# Designing a nanobody against a TerB family protein

The target is a TerB family tellurite resistance protein from Alteromonadaceae.

Target sequence: MLSKLKSFFATELEVESEATREEKLQQACAVLLIEVCKADNDESLVEKKEIRKLLGSVFNIEGEPLDALIAQSADQEVDSTSFYPFTKLINDHYDYPERVNVIKLMWKVAYADGTIDKYEDYIIRKVADLLYVSHSDFIQAKLSAEPQ

Starting nanobody, numbered sequentially: EVQLVESGGGLVQAGGSLRLFCAASGFTIDRYQGAWLRQAPGKRREWVAYINGAGGTDYADSVRDRFTISRDNAKNTVSLQMNSLKPEDTAIYFCAAISPLNFFGRPSEEFIRHWGQGTQVTVSS

The two are predicted to dock like this:
């Protein structure tokens, strides 16, 4: 388990570089996307491919660094109290439109295999609440991420 | 201090060329999308060109095939090569750093994390 990752994000950052902050933000987003995949206890290959595609294109990462990000993020055990280090970092550094787009990414992962599981819906709702995304924008993000 | 500083603007005759530079300091441009916008007197600000982190580019139709956007992550810069300039290209040109979370369509201004102060380009006939 990567419980060190939770501690790393919770650490007070007195001399954090901009590069380290951006790396933590990438990891926070990766954790949230992977948790959508874990929500039904059945991580599909299609959803894993979608996560890799989205993280790669959004953050311009490829190859072994992307594999490492995904592997480190996948080993996280996340519950309601474990979301806070990741959502706090996102809230502190991303403006509202960016936070809505994090929710859109989570919906895109959930739609990757064609249907939304109840646990996926629940996880995305919980994260949206923690990111202070309005109900109307949560619904619009869901609709905009729907295939076709 | 986080800054974007444009340079290379000036007066040029129609048909001429000009290269604009945008230098980032206080942050690394490689984590952002790069863009150029322009605003002519009395007109709305418009997108000119953008370049994503992977080097993919897009251009306004009015400048396509005449302007080339590029980035140099090692020098922390974004550039705009402007060829075959026309009087209607006269404007203040702004460099912008765009959030990587802008991935649906062309950037909206809400995703601009950093703006430059602008540099004047004037094209005389």
């Amino acid at each position: 388990m990567l419980s060190k990752l939770k501690s790393f994000f919770a650490t007070e950052l007195e001399v954090e570089s901009e590069a380290t902050r951006e790396e933590k933000l990438q990891q926070a987003c990766a954790v949230l996307l992977i948790e959508v995949c874990k929500a039904d206890n059945d991580e599909s290959l299609v959803e894993k491919k979608e996560i890799r595609k989205l993280l790669g294109s959004v953050f311009n990462i490829e190859g072994e660094p992307l594999d490492a990000l995904i592997a480190q993020s996948a080993d996280q055990e996340v519950d309601s109290t474990s979301f806070y280090p990741f959502t706090k970092l996102i809230n502190d550094h991303y403006d509202y439109p960016e936070r809505v787009n994090v929710i859109k990414l989570m919906w895109k992962v959930a739609y990757a295999d064609g249907t939304i599981d109840k646990y996926e819906d629940y996880i995305i709702r919980k994260v949206a609440d923690l990111l202070y995304v309005s109900h109307s924008d949560f619904i619009q993000a869901k609709l905009s991420a729907e295939p076709q | 201090e986080v800054q974007l500083v444009e340079s290379g603007g000036g007066l040029v005759q129609a048909g001429g060329s000009l290269r604009l530079f945008c230098a980032a300091s206080g942050f690394t441009i490689d984590r952002y999308q790069g863009a150029w916008l322009r605003q002519a007197p009395g007109k709305r600000r418009e997108w000119v060109a953008y370049i994503n982190g992977a080097g993919g580019t897009d251009y306004a139709d009015s400048v396509r095939d005449r302007f080339t956007i590029s980035r140099d992550n090692a020098k922390n810069t974004v550039s705009l090569q402007m060829n075959s300039l026309k009087p209607e290209d006269t404007a203040i040109y702004f460099c912008a750093a765009i959030s990587p979370l802008n991935f649906f369509g062309r950037p909206s201004e809400e995703f601009i994390r950093h703006w430059g102060q602008g540099t004047q380009v004037t094209v005389s006939s």

Every structure here is modelled, and every verdict on binding is a prediction drawn from those models, not a measurement.

## 1. R31Q

Problem: What happens when R31Q removes a positive charge from the binder's CDR1 loop?

Solution: Predicted affinity is much lower, so the start remains the current lead. R31 rests against target E22 and hydrogen-bonds to the backbone of target A19. With glutamine, the nanobody cannot be reliably placed, leaving no new contacts to interpret.

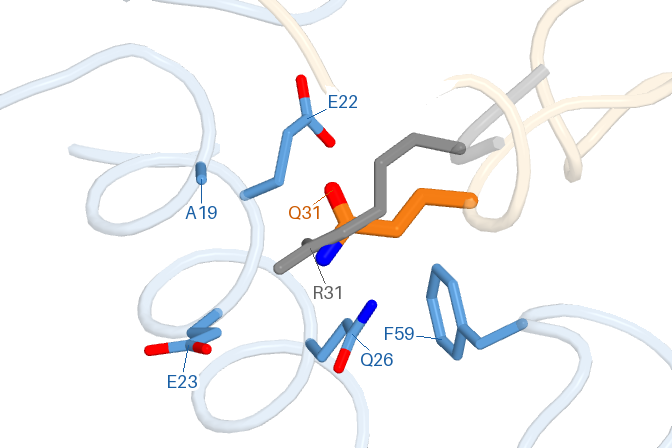
R31Q near target A19 and E22, with the old side chain gray, the new one orange and target residues blue. The close-ups each come from a single predicted structure, whose polar contacts are dashed; only those that persist from model to model count as bonds in the text.

## 2. R113N

Problem: How does R113N, a shorter, neutral side chain in CDR3, fare?

Solution: It is expected to hurt badly. R113 forms a salt bridge with target E98 and a hydrogen bond to the backbone of target H93. Asparagine lacks the charge and probably the reach, and no convincing binding mode emerges.

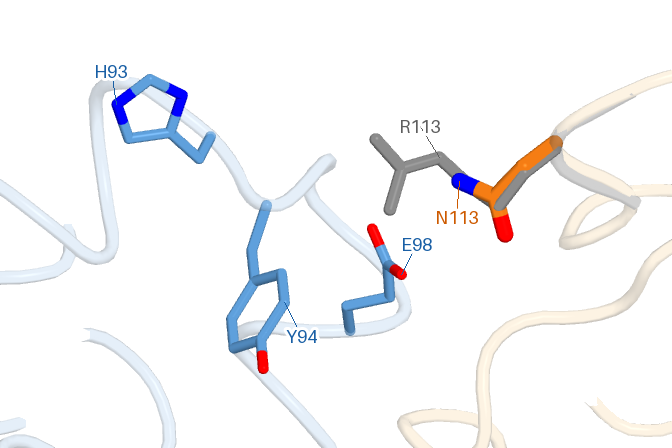
R113N laid onto the earlier design's pose, beside target H93 and E98.

## 3. F104D

Problem: What if F104D trades a CDR3 aromatic ring for an acid?

Solution: The modelled interface improves greatly, making this the current lead. Phenylalanine lies against target N101 and K104. Aspartate keeps touching that lysine and adds a salt bridge, suggesting that this spot prefers a complementary charge. Elsewhere, binder L101 gains contact with target V102, while binder R31 loses its packing against target E22.

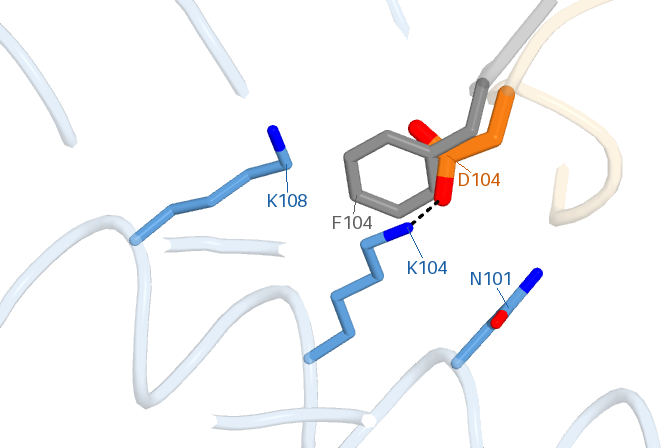
F104D with target N101, K104 and K108.

## 4. L101H

Problem: What does L101H do by putting a polar ring in CDR3?

Solution: It makes a far poorer predicted binder. Leucine nestles against target Y94, E98 and V102, while its backbone hydrogen-bonds to target N101. Histidine yields no dependable placement, perhaps because its shape and polarity clash with this partly hydrophobic site.

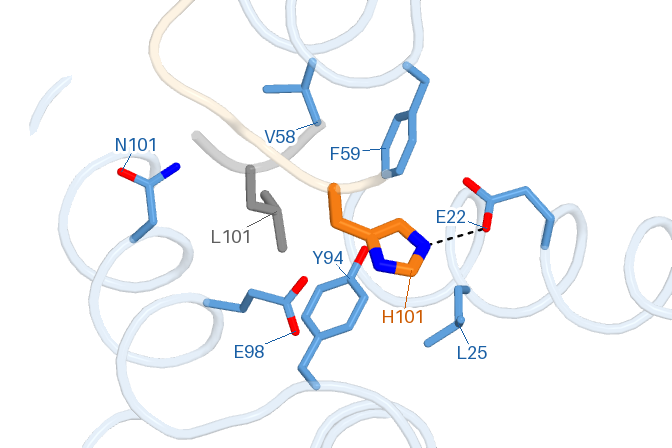
L101H among target F59, Y94, E98 and N101.

## 5. G53H

Problem: What follows when G53H adds a side chain in CDR2?

Solution: Predicted affinity is about the same, and glycine stays. Its backbone hydrogen bond to target loop residue N60 gives way to histidine packing against target S57 and N60, possibly an even trade.

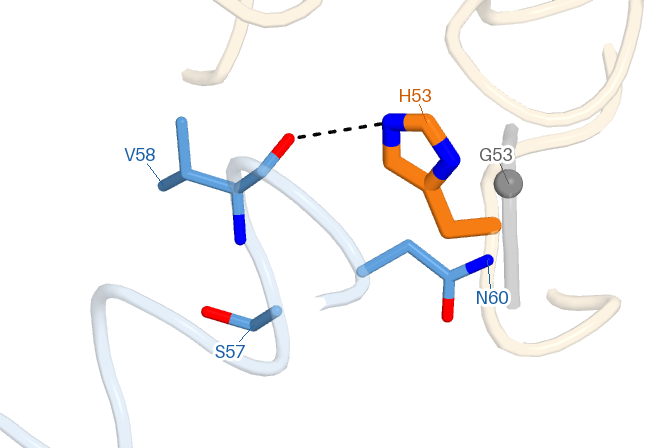
G53H beside target S57, V58 and N60.

## 6. F111L

Problem: How does F111L, an aromatic-to-aliphatic mutation in CDR3, compare?

Solution: The modelled interface deteriorates. Phenylalanine covers P97, E98 and N101 on a target helix, whereas leucine reaches only P97 and E98. The smaller surface may explain the decline. Binder D104 also stops packing against target K104.

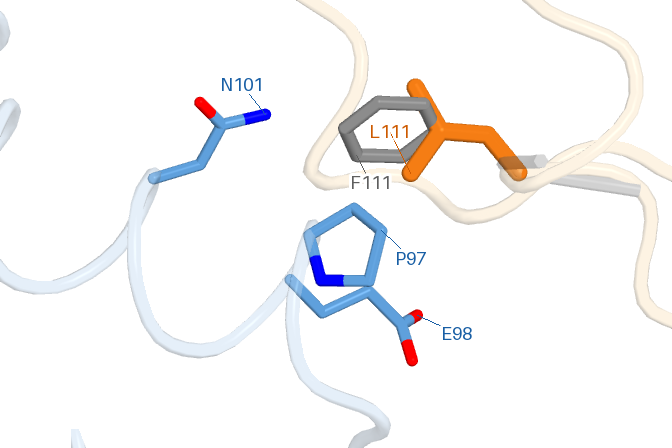
F111L against target P97, E98 and N101.

## 7. F111Y

Problem: What about F111Y, which adds a hydroxyl to the ring?

Solution: Predicted affinity is far lower, so F111 stays. Tyrosine touches target P97 and N101 and hydrogen-bonds to the latter, but leaves target E98. Packing between binder D104 and target K104 goes too. Accommodating the hydroxyl may cost more than its bond repays.

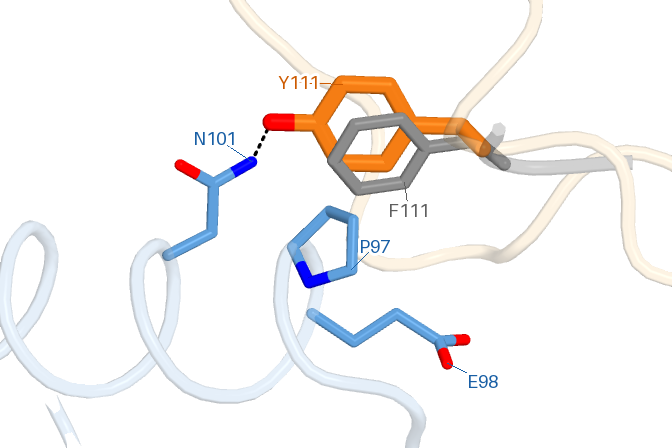
F111Y alongside target P97, E98 and N101.

## 8. G26V

Problem: What is the effect of G26V, which adds a branched side chain to CDR1?

Solution: The prediction hardly moves, and the mutation is left behind. Both residues only graze target E18. Binder D104 again loses its packing against target K104, suggesting that this loss alone does not explain the two preceding outcomes.

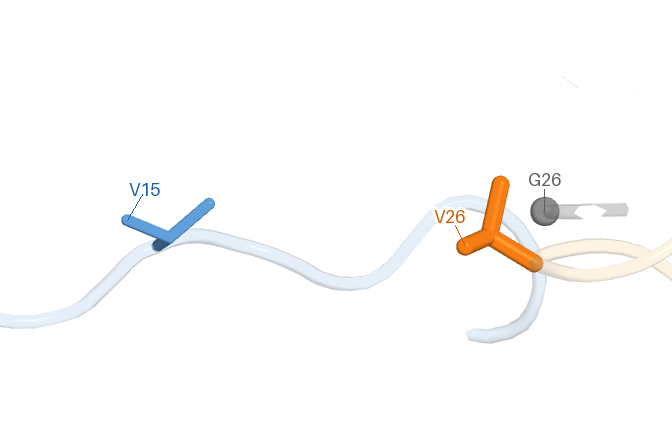
G26V shown with target V15.

## 9. F103I

Problem: What happens when F103I replaces a CDR3 ring with a compact hydrophobic group?

Solution: Predicted affinity is higher, and F103I joins F104D in the current lead. Isoleucine keeps phenylalanine's contacts with target V58, N101, K104 and L105, giving up K108. Binder D104 retains its salt bridge to target K104 without the packing. Meanwhile, binder R31 gains contact with target E22 and E23 and a backbone hydrogen bond to target Q26. The smaller side chain may let the nanobody settle more snugly.

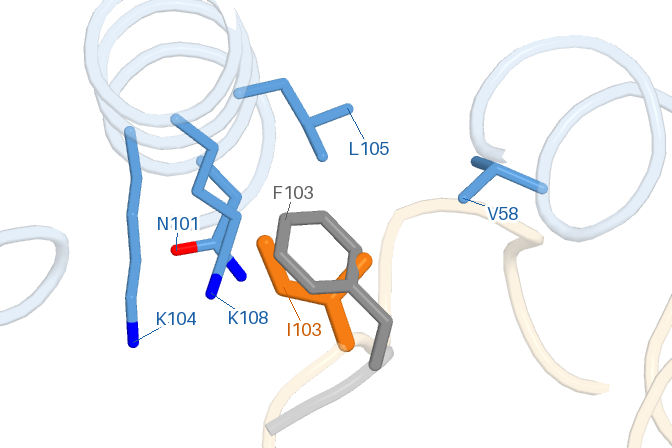
F103I among target V58, N101, K104, L105 and K108.

## 10. D30S

Problem: How does removing a CDR1 negative charge with D30S play out?

Solution: It makes a comparable predicted binder, and the current lead stands. Aspartate merely brushes target N60. Serine hydrogen-bonds to it through the binder backbone, with no evident benefit.

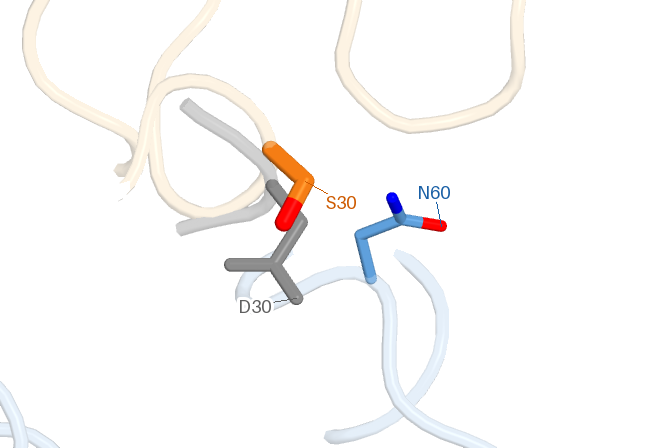
D30S next to target N60.

## 11. F111I

Problem: What does isoleucine do elsewhere in CDR3, as F111I?

Solution: The modelled interface deteriorates sharply. Both side chains touch target P97 and E98, so the local contacts do not explain it. Farther away, binder R31 loses its packing against target E23 and its hydrogen bonding to target Q26, while the backbone of binder D30 gains a bond to target N60.

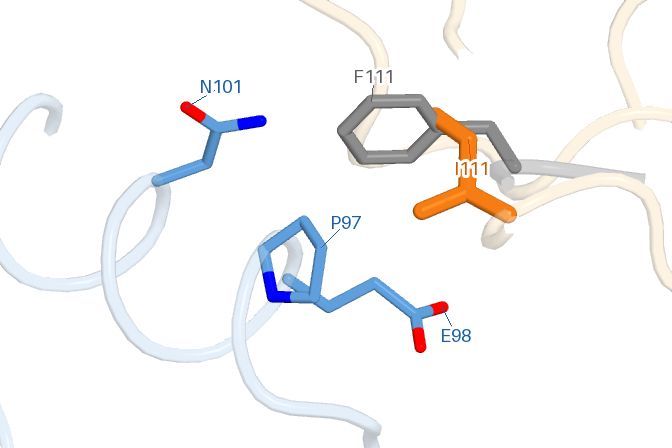
F111I beside target P97, E98 and N101.

## 12. P100S

Problem: What if P100S swaps a CDR3 proline for a small polar residue?

Solution: This is expected to hurt greatly. Proline sits against target V58, whereas serine only skims the surface, and the nanobody shifts. Binder N52 gains hydrogen bonds to the target backbone at F59 and N60, but binder R31 loses its packing against target E22 and E23 and approaches the like-charged target R21. Proline's rigidity may hold the loop in register.

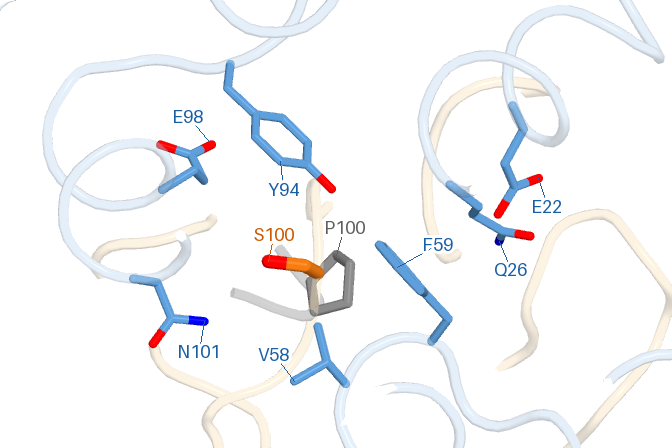
P100S near target V58, F59, Y94 and E98.

## 13. R31K

Problem: How does R31K, exchanging one CDR1 positive charge for another, compare?

Solution: Predicted affinity is essentially unchanged, and arginine stays. In the current lead, R31 contacts target E22, E23 and Q26, with a salt bridge to E23 and hydrogen bonds to Q26. Lysine only leans on Q26. Given glutamine's poor showing in the starting design, positive charge near these glutamates may matter more than any particular bond.

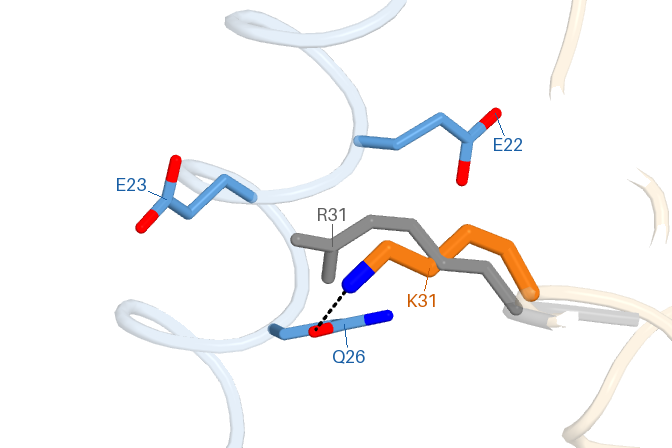
R31K with target E22, E23 and Q26.

## 14. P100L

Problem: What does P100L do with a larger hydrophobic side chain in CDR3?

Solution: The result is a much poorer predicted binder. Leucine meets target Y94 and E98 instead of V58, and the nanobody moves. Binder N52 and S99 gain contacts, but binder R31 again trades target E22 and E23 for a place near target R21. Since serine also fares badly, proline's shape seems more important than hydrophobicity alone.

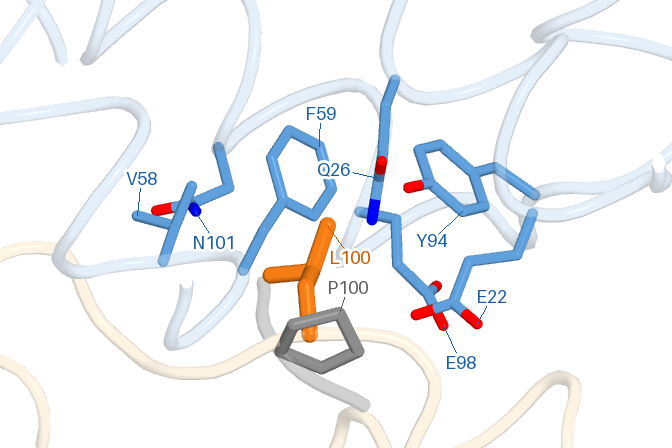
P100L near target V58, Y94 and E98.

## 15. L101N

Problem: How does L101N, a polar CDR3 replacement of similar size, fare?

Solution: Predicted affinity is far lower. Leucine now touches target F59, Y94, E98, N101 and V102, while asparagine gives no trustworthy model of the complex. Together with the histidine result, this suggests a need for a nonpolar side chain.

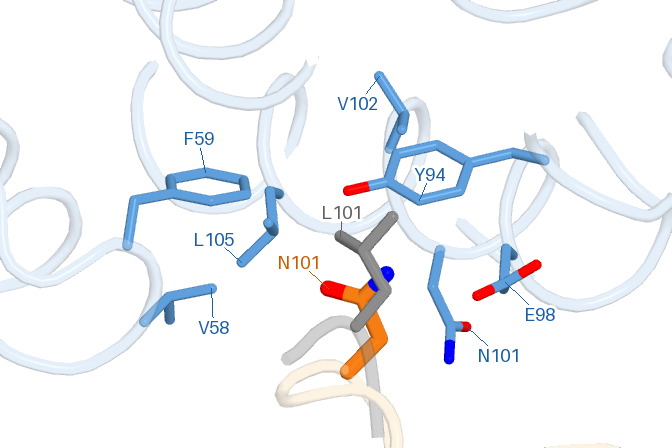
L101N laid onto the earlier design's pose, among target F59, Y94 and V102.

## 16. D104I

Problem: What happens when D104I turns a CDR3 acid into a branched hydrophobic residue?

Solution: The modelled interface deteriorates severely, so aspartate stays. Its salt bridge to target K104 disappears, and isoleucine scarcely reaches the lysine. Binder R31 also loses its backbone hydrogen bond to target Q26. Both isoleucine and phenylalanine trail aspartate, pointing to charge as the likely reason.

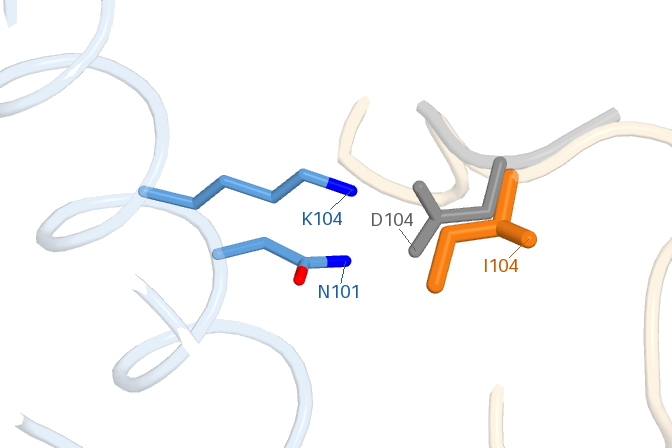
D104I beside target N101 and K104.

## What this target wants

The best design is F103I+F104D, a far better predicted binder than the start, with a confidently modelled interface.

Final sequence: EVQLVESGGGLVQAGGSLRLFCAASGFTIDRYQGAWLRQAPGKRREWVAYINGAGGTDYADSVRDRFTISRDNAKNTVSLQMNSLKPEDTAIYFCAAISPLNIDGRPSEEFIRHWGQGTQVTVSS

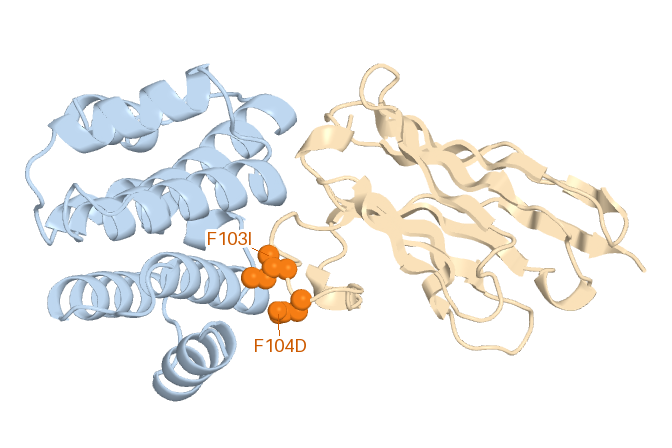
The final complex, with the target pale blue, the binder pale orange and the F103I+F104D side chains as orange spheres.

The predictions favor an interface carried mainly by CDR3, with nonpolar side chains of particular shapes. Binder P100 rests on target V58, and binder L101 fits against target F59, Y94 and V102. Isoleucine at binder position 103 suits target V58 and L105, while binder F111 covers target P97 and E98.

They also favor complementary charges: aspartate at binder position 104 for target K104, binder R113 for target D95 and E98, and arginine or lysine at binder position 31 near target E22, E23 and Q26.

The mutations tried at binder positions 26, 30 and 53 make little predicted difference. The models argue against neutral residues at binder positions 31, 104 and 113, polar residues at 101, and replacing P100 or F111, even when the change is as small as adding a hydroxyl to F111.